The target is the bacterial ribonuclease VapC.

Target sequence: MIVVDTNTIAYLYLNSEKSAQAERLLQHEPHWLAPTLWKSEFRNVLALYLRKNLLTLDDALRIVRQAEALLQQNEYEVSSVQVLQLVAASDCSAYDCEFVALAKLRHIPLITADRKVLQAFPGIARSIEDFLG

Starting nanobody, numbered sequentially along the chain: EVQLVESGGRLVRTGGSLRLSCAASGLTSSGPIMSWFRQAPGKEREVVADILSNGGVTWHADFVKGRFTISRDNAKNTVYLQMNSLKPEDTAVYYCARLELKSFGAETHWGQGTQVTVSS

The two are predicted to dock like this:
């Protein structure tokens, strides 16, 4: 099991230089966890694509349904105490710290391409490339 | 060019079963989602099921949950819809659809459809 950040989920459904890596990650480790915040962040990513006419509404709805199915029963609340302790110990946002908090609580890695998160939490966060070996 | 060819639609009795197939060819880019849609006469096209093409994660509409199952065979580039406990309200043209990634955004490619008719 791994925790993934919202961008890693987005790489599966929206073209990115990391899309091939995200597909390999899913094949290698199919059990992805995330804090419930991921849905709000993912909707905002899709909103940007909709505003730019890069997706139709129907296609965005297909993407969000599939992403929610991917994370079904693997979404977790995180405590404000745990999140704010991580915020106080780093320069990372509260949003980033939700993903770190879940990974820390479950004793599993957070997989992310975010350099700030990787630098701040090297015992918890790993890149896609590092995790795949 | 991407081509999606549905097959397997026919006349069946209420309570019967049917398996639809969608064979994909001409694939030149990543297409993360394959779907089945249906359109009954006088109604709008509606999504029936989705599948993540490389991971096997599925979604089914509530009105078919427990009765229909989407699946795939990556070796054949084929997606299936297993339809059980068929009802007259399942009568529709069933379309295969592939969400194809573009450099910016995505585009849906549609098959021609296959007719399913469920008699009393």
């Amino acid at each position: 099991m791994i925790v993934v950040d919202t961008n890693t989920i987005a790489y599966l459904y929206l073209n990115s230089e990391k899309s091939a890596q995200a597909e390999r990650l899913l094949q290698h480790e199919p059990h992805w966890l995330a804090p419930t915040l991921w849905k709000s962040e993912f909707r905002n990513v899709l909103a940007l694509y909709l505003r730019k006419n890069l997706l139709t509404l129907d296609d965005a709805l297909r993407i969000v349904r599939q992403a929610e199915a991917l994370l079904q029963q693997n979404e977790y609340e995180v405590s404000s105490v745990q999140v704010l302790q991580l915020v106080a110990a780093s320069d990372c946002s509260a949003y980033d710290c939700e993903f770190v908090a879940l990974a820390k609580l479950r004793h599993i890695p957070l997989i992310t391409a975010d350099r700030k998160v990787l630098q701040a939490f090297p015992g918890i966060a790993r890149s896609i490339e590092d995790f795949l070996g | 060019e991407v081509q999606l060819v549905e097959s397997g639609g026919r006349l069946v009795r209420t309570g019967g079963s049917l398996r639809l197939s969608c064979a994909a060819s001409g694939l030149t880019s990543s297409g993360p989602i394959m779907s089945w849609f249906r359109q009954a006469p006088g109604k709008e096209r509606e999504v029936v099921a989705d599948i993540l093409s490389n991971g096997g994660v599925t979604w089914h509409a509530d009105f078919v949950k427990g009765r229909f199952t989407i699946s795939r065979d990556n070796a054949k580039n084929t997606v299936y819809l297993q339809m059980n406990s068929l009802k007259p309200e399942d009568t529709a043209v069933y379309y295969c659809a592939r969400l194809e990634l573009k450099s910016f955004g995505a585009e849906t490619h549609w098959g021609q459809g296959t007719q399913v008719t469920v008699s009393s």

All structures and binding changes here are computer predictions rather than measurements.

## Trial 1

What does A106L do in the binder's CDR3?

It is predicted to destabilize the complex severely. Ala106 forms a backbone-to-backbone hydrogen bond with target Leu54, and the variant cannot be placed reliably. Leucine keeps the same backbone groups, so its bulk may prevent that close approach. The starting design remains the template, the best design so far.

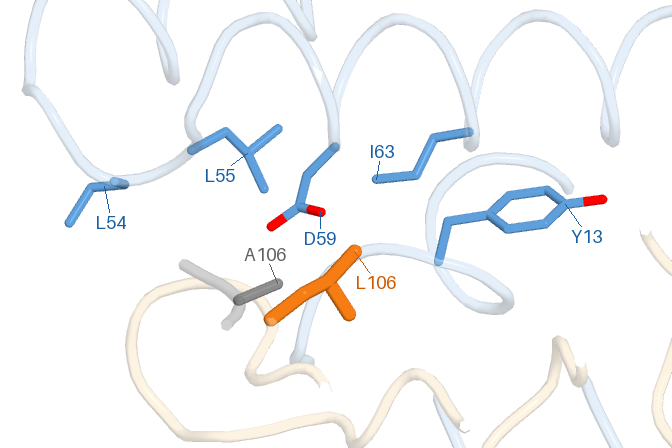
A106L near target Leu54, Leu55 and Asp59, with the old side chain gray, the new one orange and target residues blue. The close-ups each come from a single predicted structure, whose polar contacts are dashed; the discussion ignores those that don't recur across predictions.

## Trial 2

How does G105F in CDR3 fare?

Predicted binding is essentially unchanged. Gly105 only grazes the target, whereas Phe105 rests against target Leu54. The binder's Phe104 loses its own contact with Leu54, so one ring seems to stand in for another. The substitution is dropped.

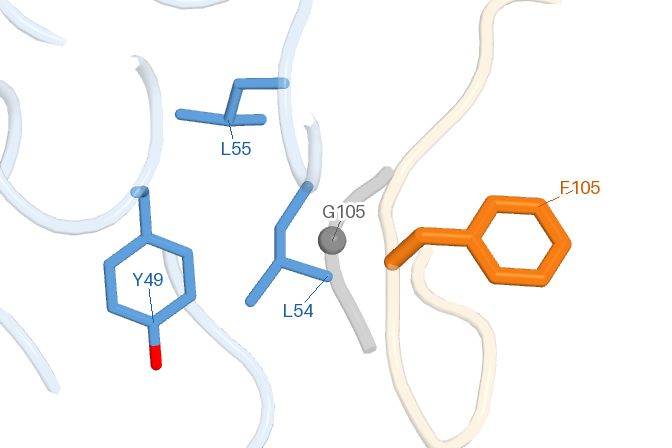
G105F beside target Tyr49, Leu54 and Leu55.

## Trial 3

What follows from E107S, also in CDR3?

The variant is predicted to bind better and becomes the template. Both glutamate and serine make only marginal contact with target Asp59, so the contacts do not explain the gain. Removing a negative charge near that aspartate may ease repulsion.

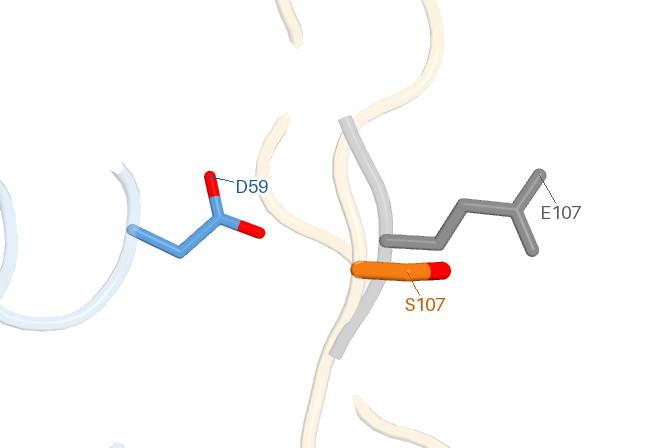
E107S near target Asp59.

## Trial 4

How does the CDR3 pair L101H+T108N compare with the template?

The calculation disfavors it. In the template, Leu101 lies against target Tyr13, Leu14 and Asn15, while Thr108 hydrogen-bonds to target Asp59 and Arg62. Histidine is more polar than leucine, and asparagine has a different bonding geometry from threonine. Either could matter, but the variant's placement is uncertain, and neither is kept.

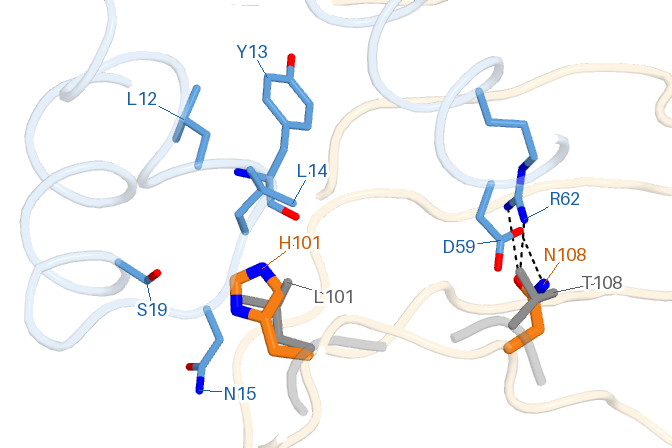
L101H+T108N with target Tyr13, Leu14, Asn15, Asp59 and Arg62.

## Trial 5

What is the effect of D50T in CDR2?

The result is a large predicted loss. Asp50 forms a salt bridge with target Arg65, which neutral threonine cannot supply. That is the likely cause, although the variant yields no dependable structure of the complex. Asp50 stays.

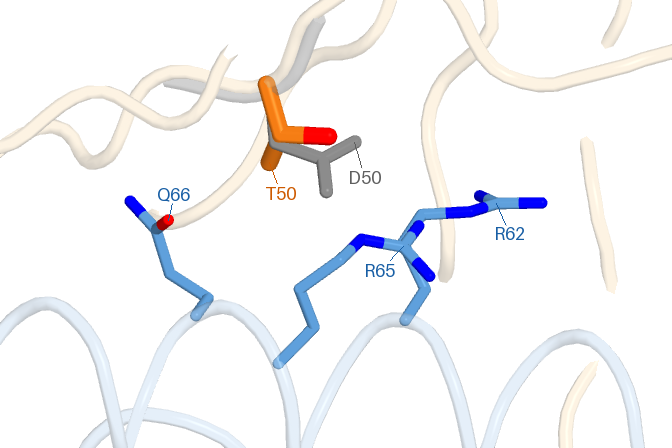
D50T, laid onto the template's pose, near target Arg62, Arg65 and Gln66.

## Trial 6

What happens with P32F+T108L, spanning CDR1 and CDR3?

This variant is predicted to bind far worse and is set aside. Pro32 sits against target Tyr13, and Thr108 makes hydrogen bonds to target Asp59 and Arg62 that a leucine side chain cannot form. With two substitutions and no trustworthy binding geometry, added bulk at 32 cannot be separated from lost polarity at 108.

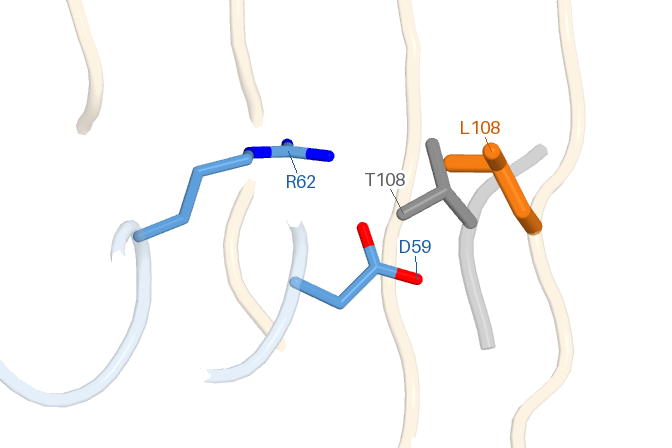
T108L beside target Asp59 and Arg62.

## Trial 7

Where does L52V+A106S, in CDR2 and CDR3, leave the design?

It is strongly disfavored by the calculation, so the template stands. Leu52 contacts target Tyr13, and the Ala106 backbone bonds to target Leu54; the new contacts cannot be read reliably. Valine may fall short of Tyr13, or serine's hydroxyl may fit poorly near Leu54, but neither effect is isolated.

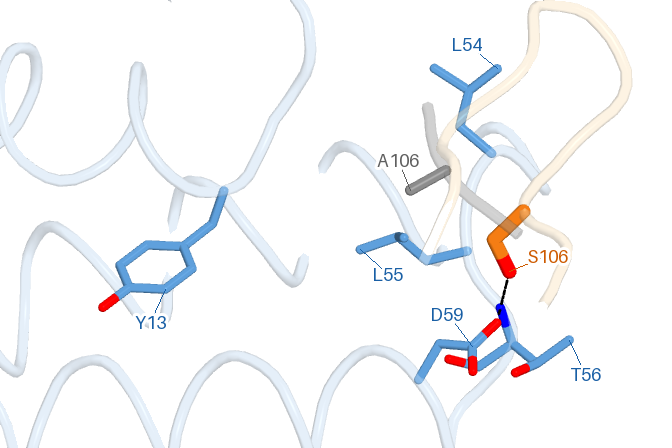
A106S near target Leu54, Leu55, Thr56 and Asp59.

## Trial 8

How does the complex respond to L99Q in CDR3?

The substitution is predicted to destabilize it greatly and is discarded. Leu99 nestles against target Asp59 and Ile63. The variant's position is unresolved, but glutamine's polar amide is plausibly a poor partner for the hydrophobic Ile63.

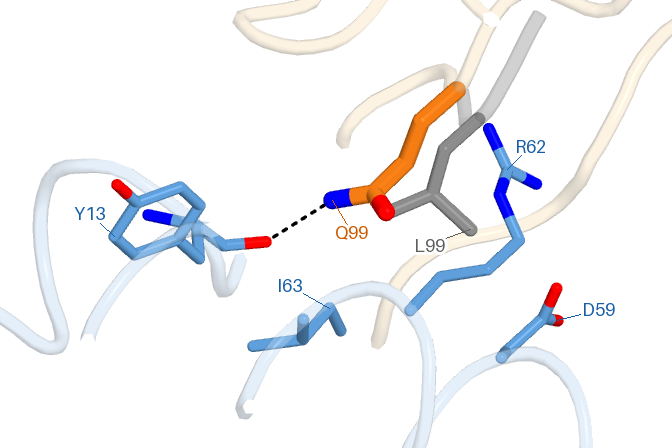
L99Q among target Tyr13, Asp59, Arg62 and Ile63.

## Trial 9

What does A97K do at the base of CDR3?

It brings a steep predicted loss, and alanine stays. Ala97 just brushes target Arg62. Lysine would put a long, positive side chain near that positive arginine, so crowding or repulsion is a reasonable inference, though no reliable model of the variant confirms it.

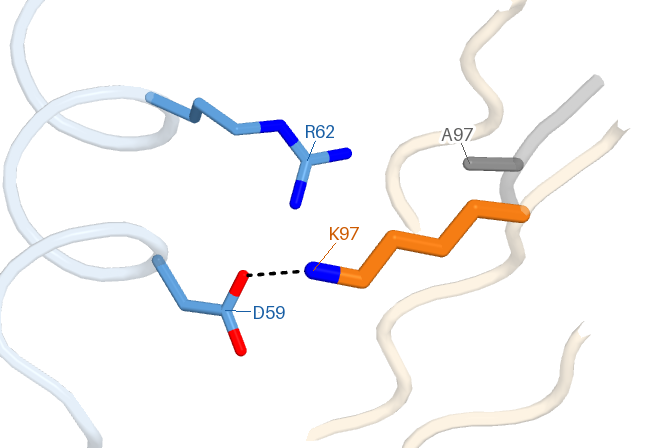
A97K near target Asp59 and Arg62.

## Trial 10

How does W59F in the binder's CDR2 fare?

It is predicted to bind worse and is not kept. Both rings lie against target Arg65, and binder Asp50 even gains a contact with target Gln66, so the contacts offer no clear explanation. Tryptophan's larger, more electron-rich ring may suit arginine better.

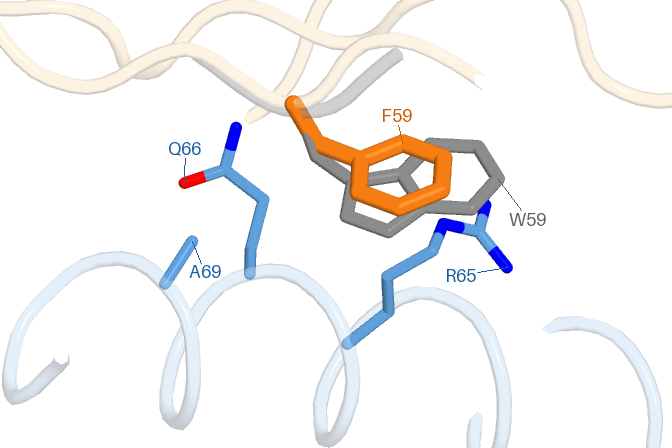
W59F with target Arg65, Gln66 and Ala69.

## Trial 11

What comes of P32Y+K102S, in CDR1 and CDR3?

The pair is predicted to stabilize the complex and joins E107S in the template. Where Pro32 rests on target Tyr13, Tyr32 merely skims target Leu12. Ser102 lacks the backbone hydrogen bond from Lys102 to target Asn15 and only brushes Asn15 and Tyr49. Binder Leu101 also loses packing with target Tyr13 and Asn15, as does binder Phe104 with target Leu54.

In exchange, binder Ser30 gains a backbone hydrogen bond to target Asn15 and contact with Ser19, and binder Gly31 gains a backbone bond to target Glu23. A resettled CDR1 may outweigh the losses, but neither substitution can be credited alone.

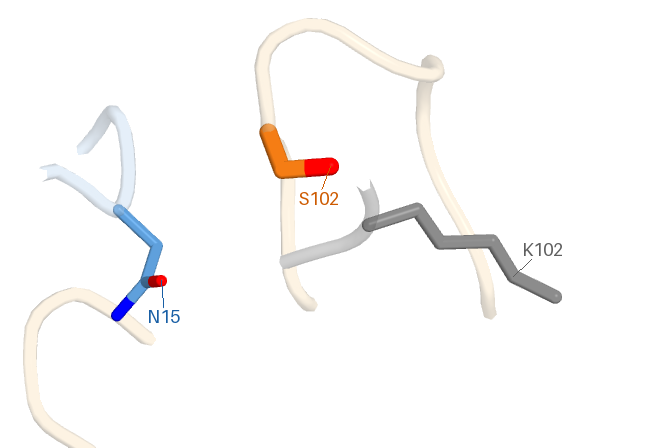
K102S near target Asn15, with the old binder laid onto the new pose.

## Trial 12

What is the effect of L52R in CDR2?

The calculation disfavors it heavily, and leucine stays. Arg52 keeps leucine's contacts with target Leu12 and Tyr13, adding a hydrogen bond to the Leu12 backbone and a salt bridge with target Glu23. Binder Ile33, Asn54 and Ala97 gain hydrogen bonds too. However, Ser30 and Gly31 lose the contacts acquired in trial 11. Arginine may displace CDR1 by competing for Glu23, so attractive new bonds need not mean a better interface.

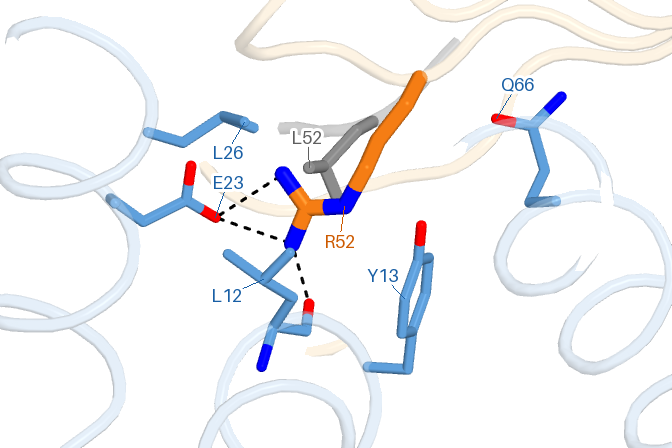
L52R among target Leu12, Tyr13 and Glu23.

## Trial 13

How does D50E in CDR2 compare with the template?

It is predicted to bind worse and is dropped. Asp50 pairs with target Arg65 and touches Gln66. Glu50 gives up the Gln66 contact but forms salt bridges with target Arg62 and Arg65, while binder Ser30 gains a hydrogen bond to target Glu23. These contacts do not readily explain the loss. Together with D50T, the result suggests that both negative charge and aspartate's shorter reach matter.

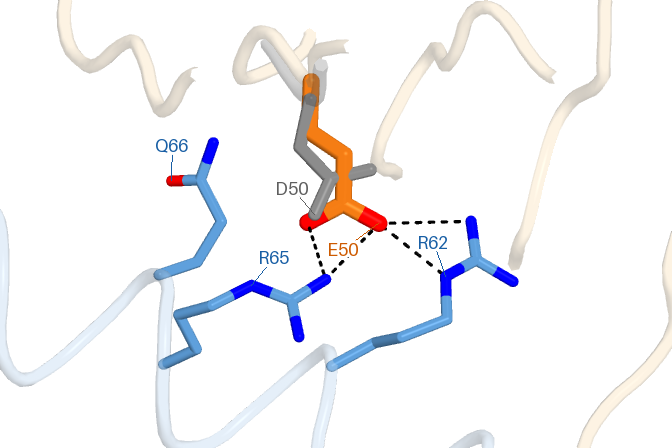
D50E beside target Arg62, Arg65 and Gln66.

## Trial 14

What happens with N54G in the binder's CDR2?

It gives a predicted gain and enters the template. Asn54 leans on target Glu23 and hydrogen-bonds to its backbone, whereas Gly54 hardly reaches Glu23 or Gln27. Binder Ser30 now gains a hydrogen bond to Glu23. Removing the side chain may free that glutamate, or glycine may let the loop turn more easily.

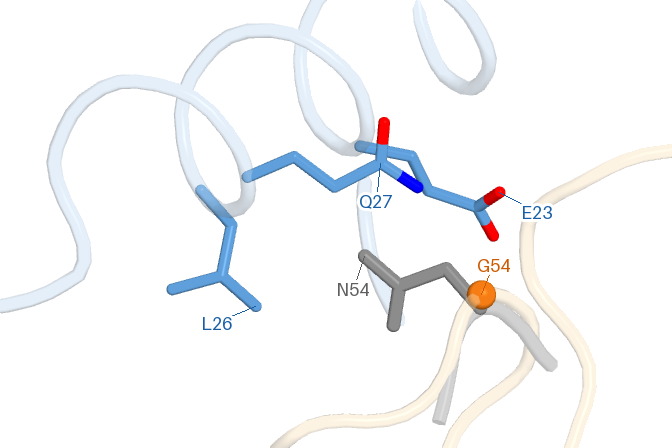
N54G near target Glu23, Leu26 and Gln27.

## Trial 15

What follows from S30T+I33V in CDR1?

The pair is predicted to destabilize the complex sharply and is rejected. Thr30 retains packing against target Ser19, Ala20 and Glu23 but lacks the hydrogen bonds from Ser30 to Asn15 and Glu23. Val33 still meets target Tyr13 and Gln66 but no longer reaches Ile63. Either loss could outweigh a new hydrogen bond from binder Glu100 to target Asn15.

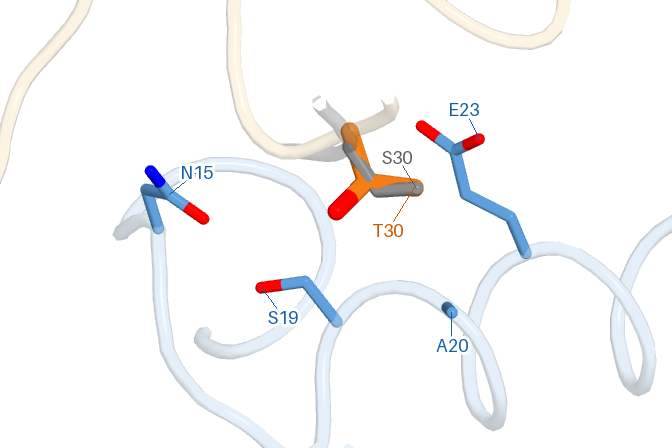
S30T with target Asn15, Ser19, Ala20 and Glu23.

## What the predictions favor

The best design carries P32Y+N54G+K102S+E107S and is predicted to bind far better than the start, with a confidently modelled interface.

Final sequence: EVQLVESGGRLVRTGGSLRLSCAASGLTSSGYIMSWFRQAPGKEREVVADILSGGGVTWHADFVKGRFTISRDNAKNTVYLQMNSLKPEDTAVYYCARLELSSFGASTHWGQGTQVTVSS

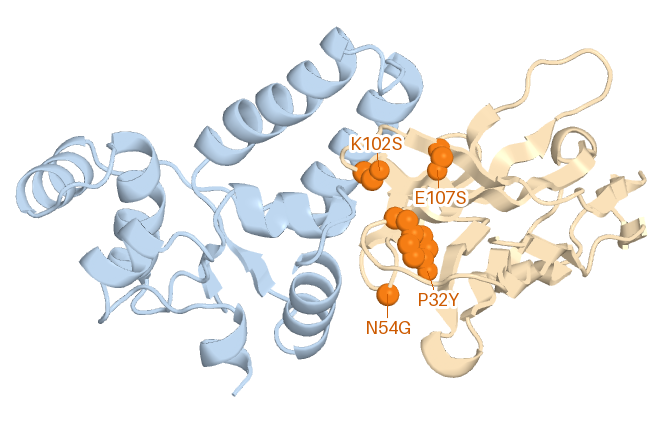
The final complex, with the target pale blue, the binder pale orange and side chains that differ from the start as orange spheres.

Around target Arg62, Ile63 and Arg65, the predictions favor a binder with a short acidic side chain at 50, tryptophan at 59, a small residue at 97 and hydrophobic leucine at 99. They also favor leucine at 52, against target Leu12 and Tyr13, and compact alanine at 106, where the backbone meets target Leu54.

The binder's Ser30, Gly31 and Ser53 offer hydrogen bonds to target Glu23, and Ser35 offers one to target Arg62. Binder Ile33, Phe37, Val57 and Leu101 supply hydrophobic packing. None of these positions is varied alone, so their preferences are less certain.

At the margins, the calculation prefers glycine at 54, serine over glutamate at 107, and Tyr32 with Ser102 as a pair. It disfavors long positive side chains at 52 and 97, a polar amide at 99, bulk at 106, a smaller ring at 59, and either neutralizing or lengthening Asp50.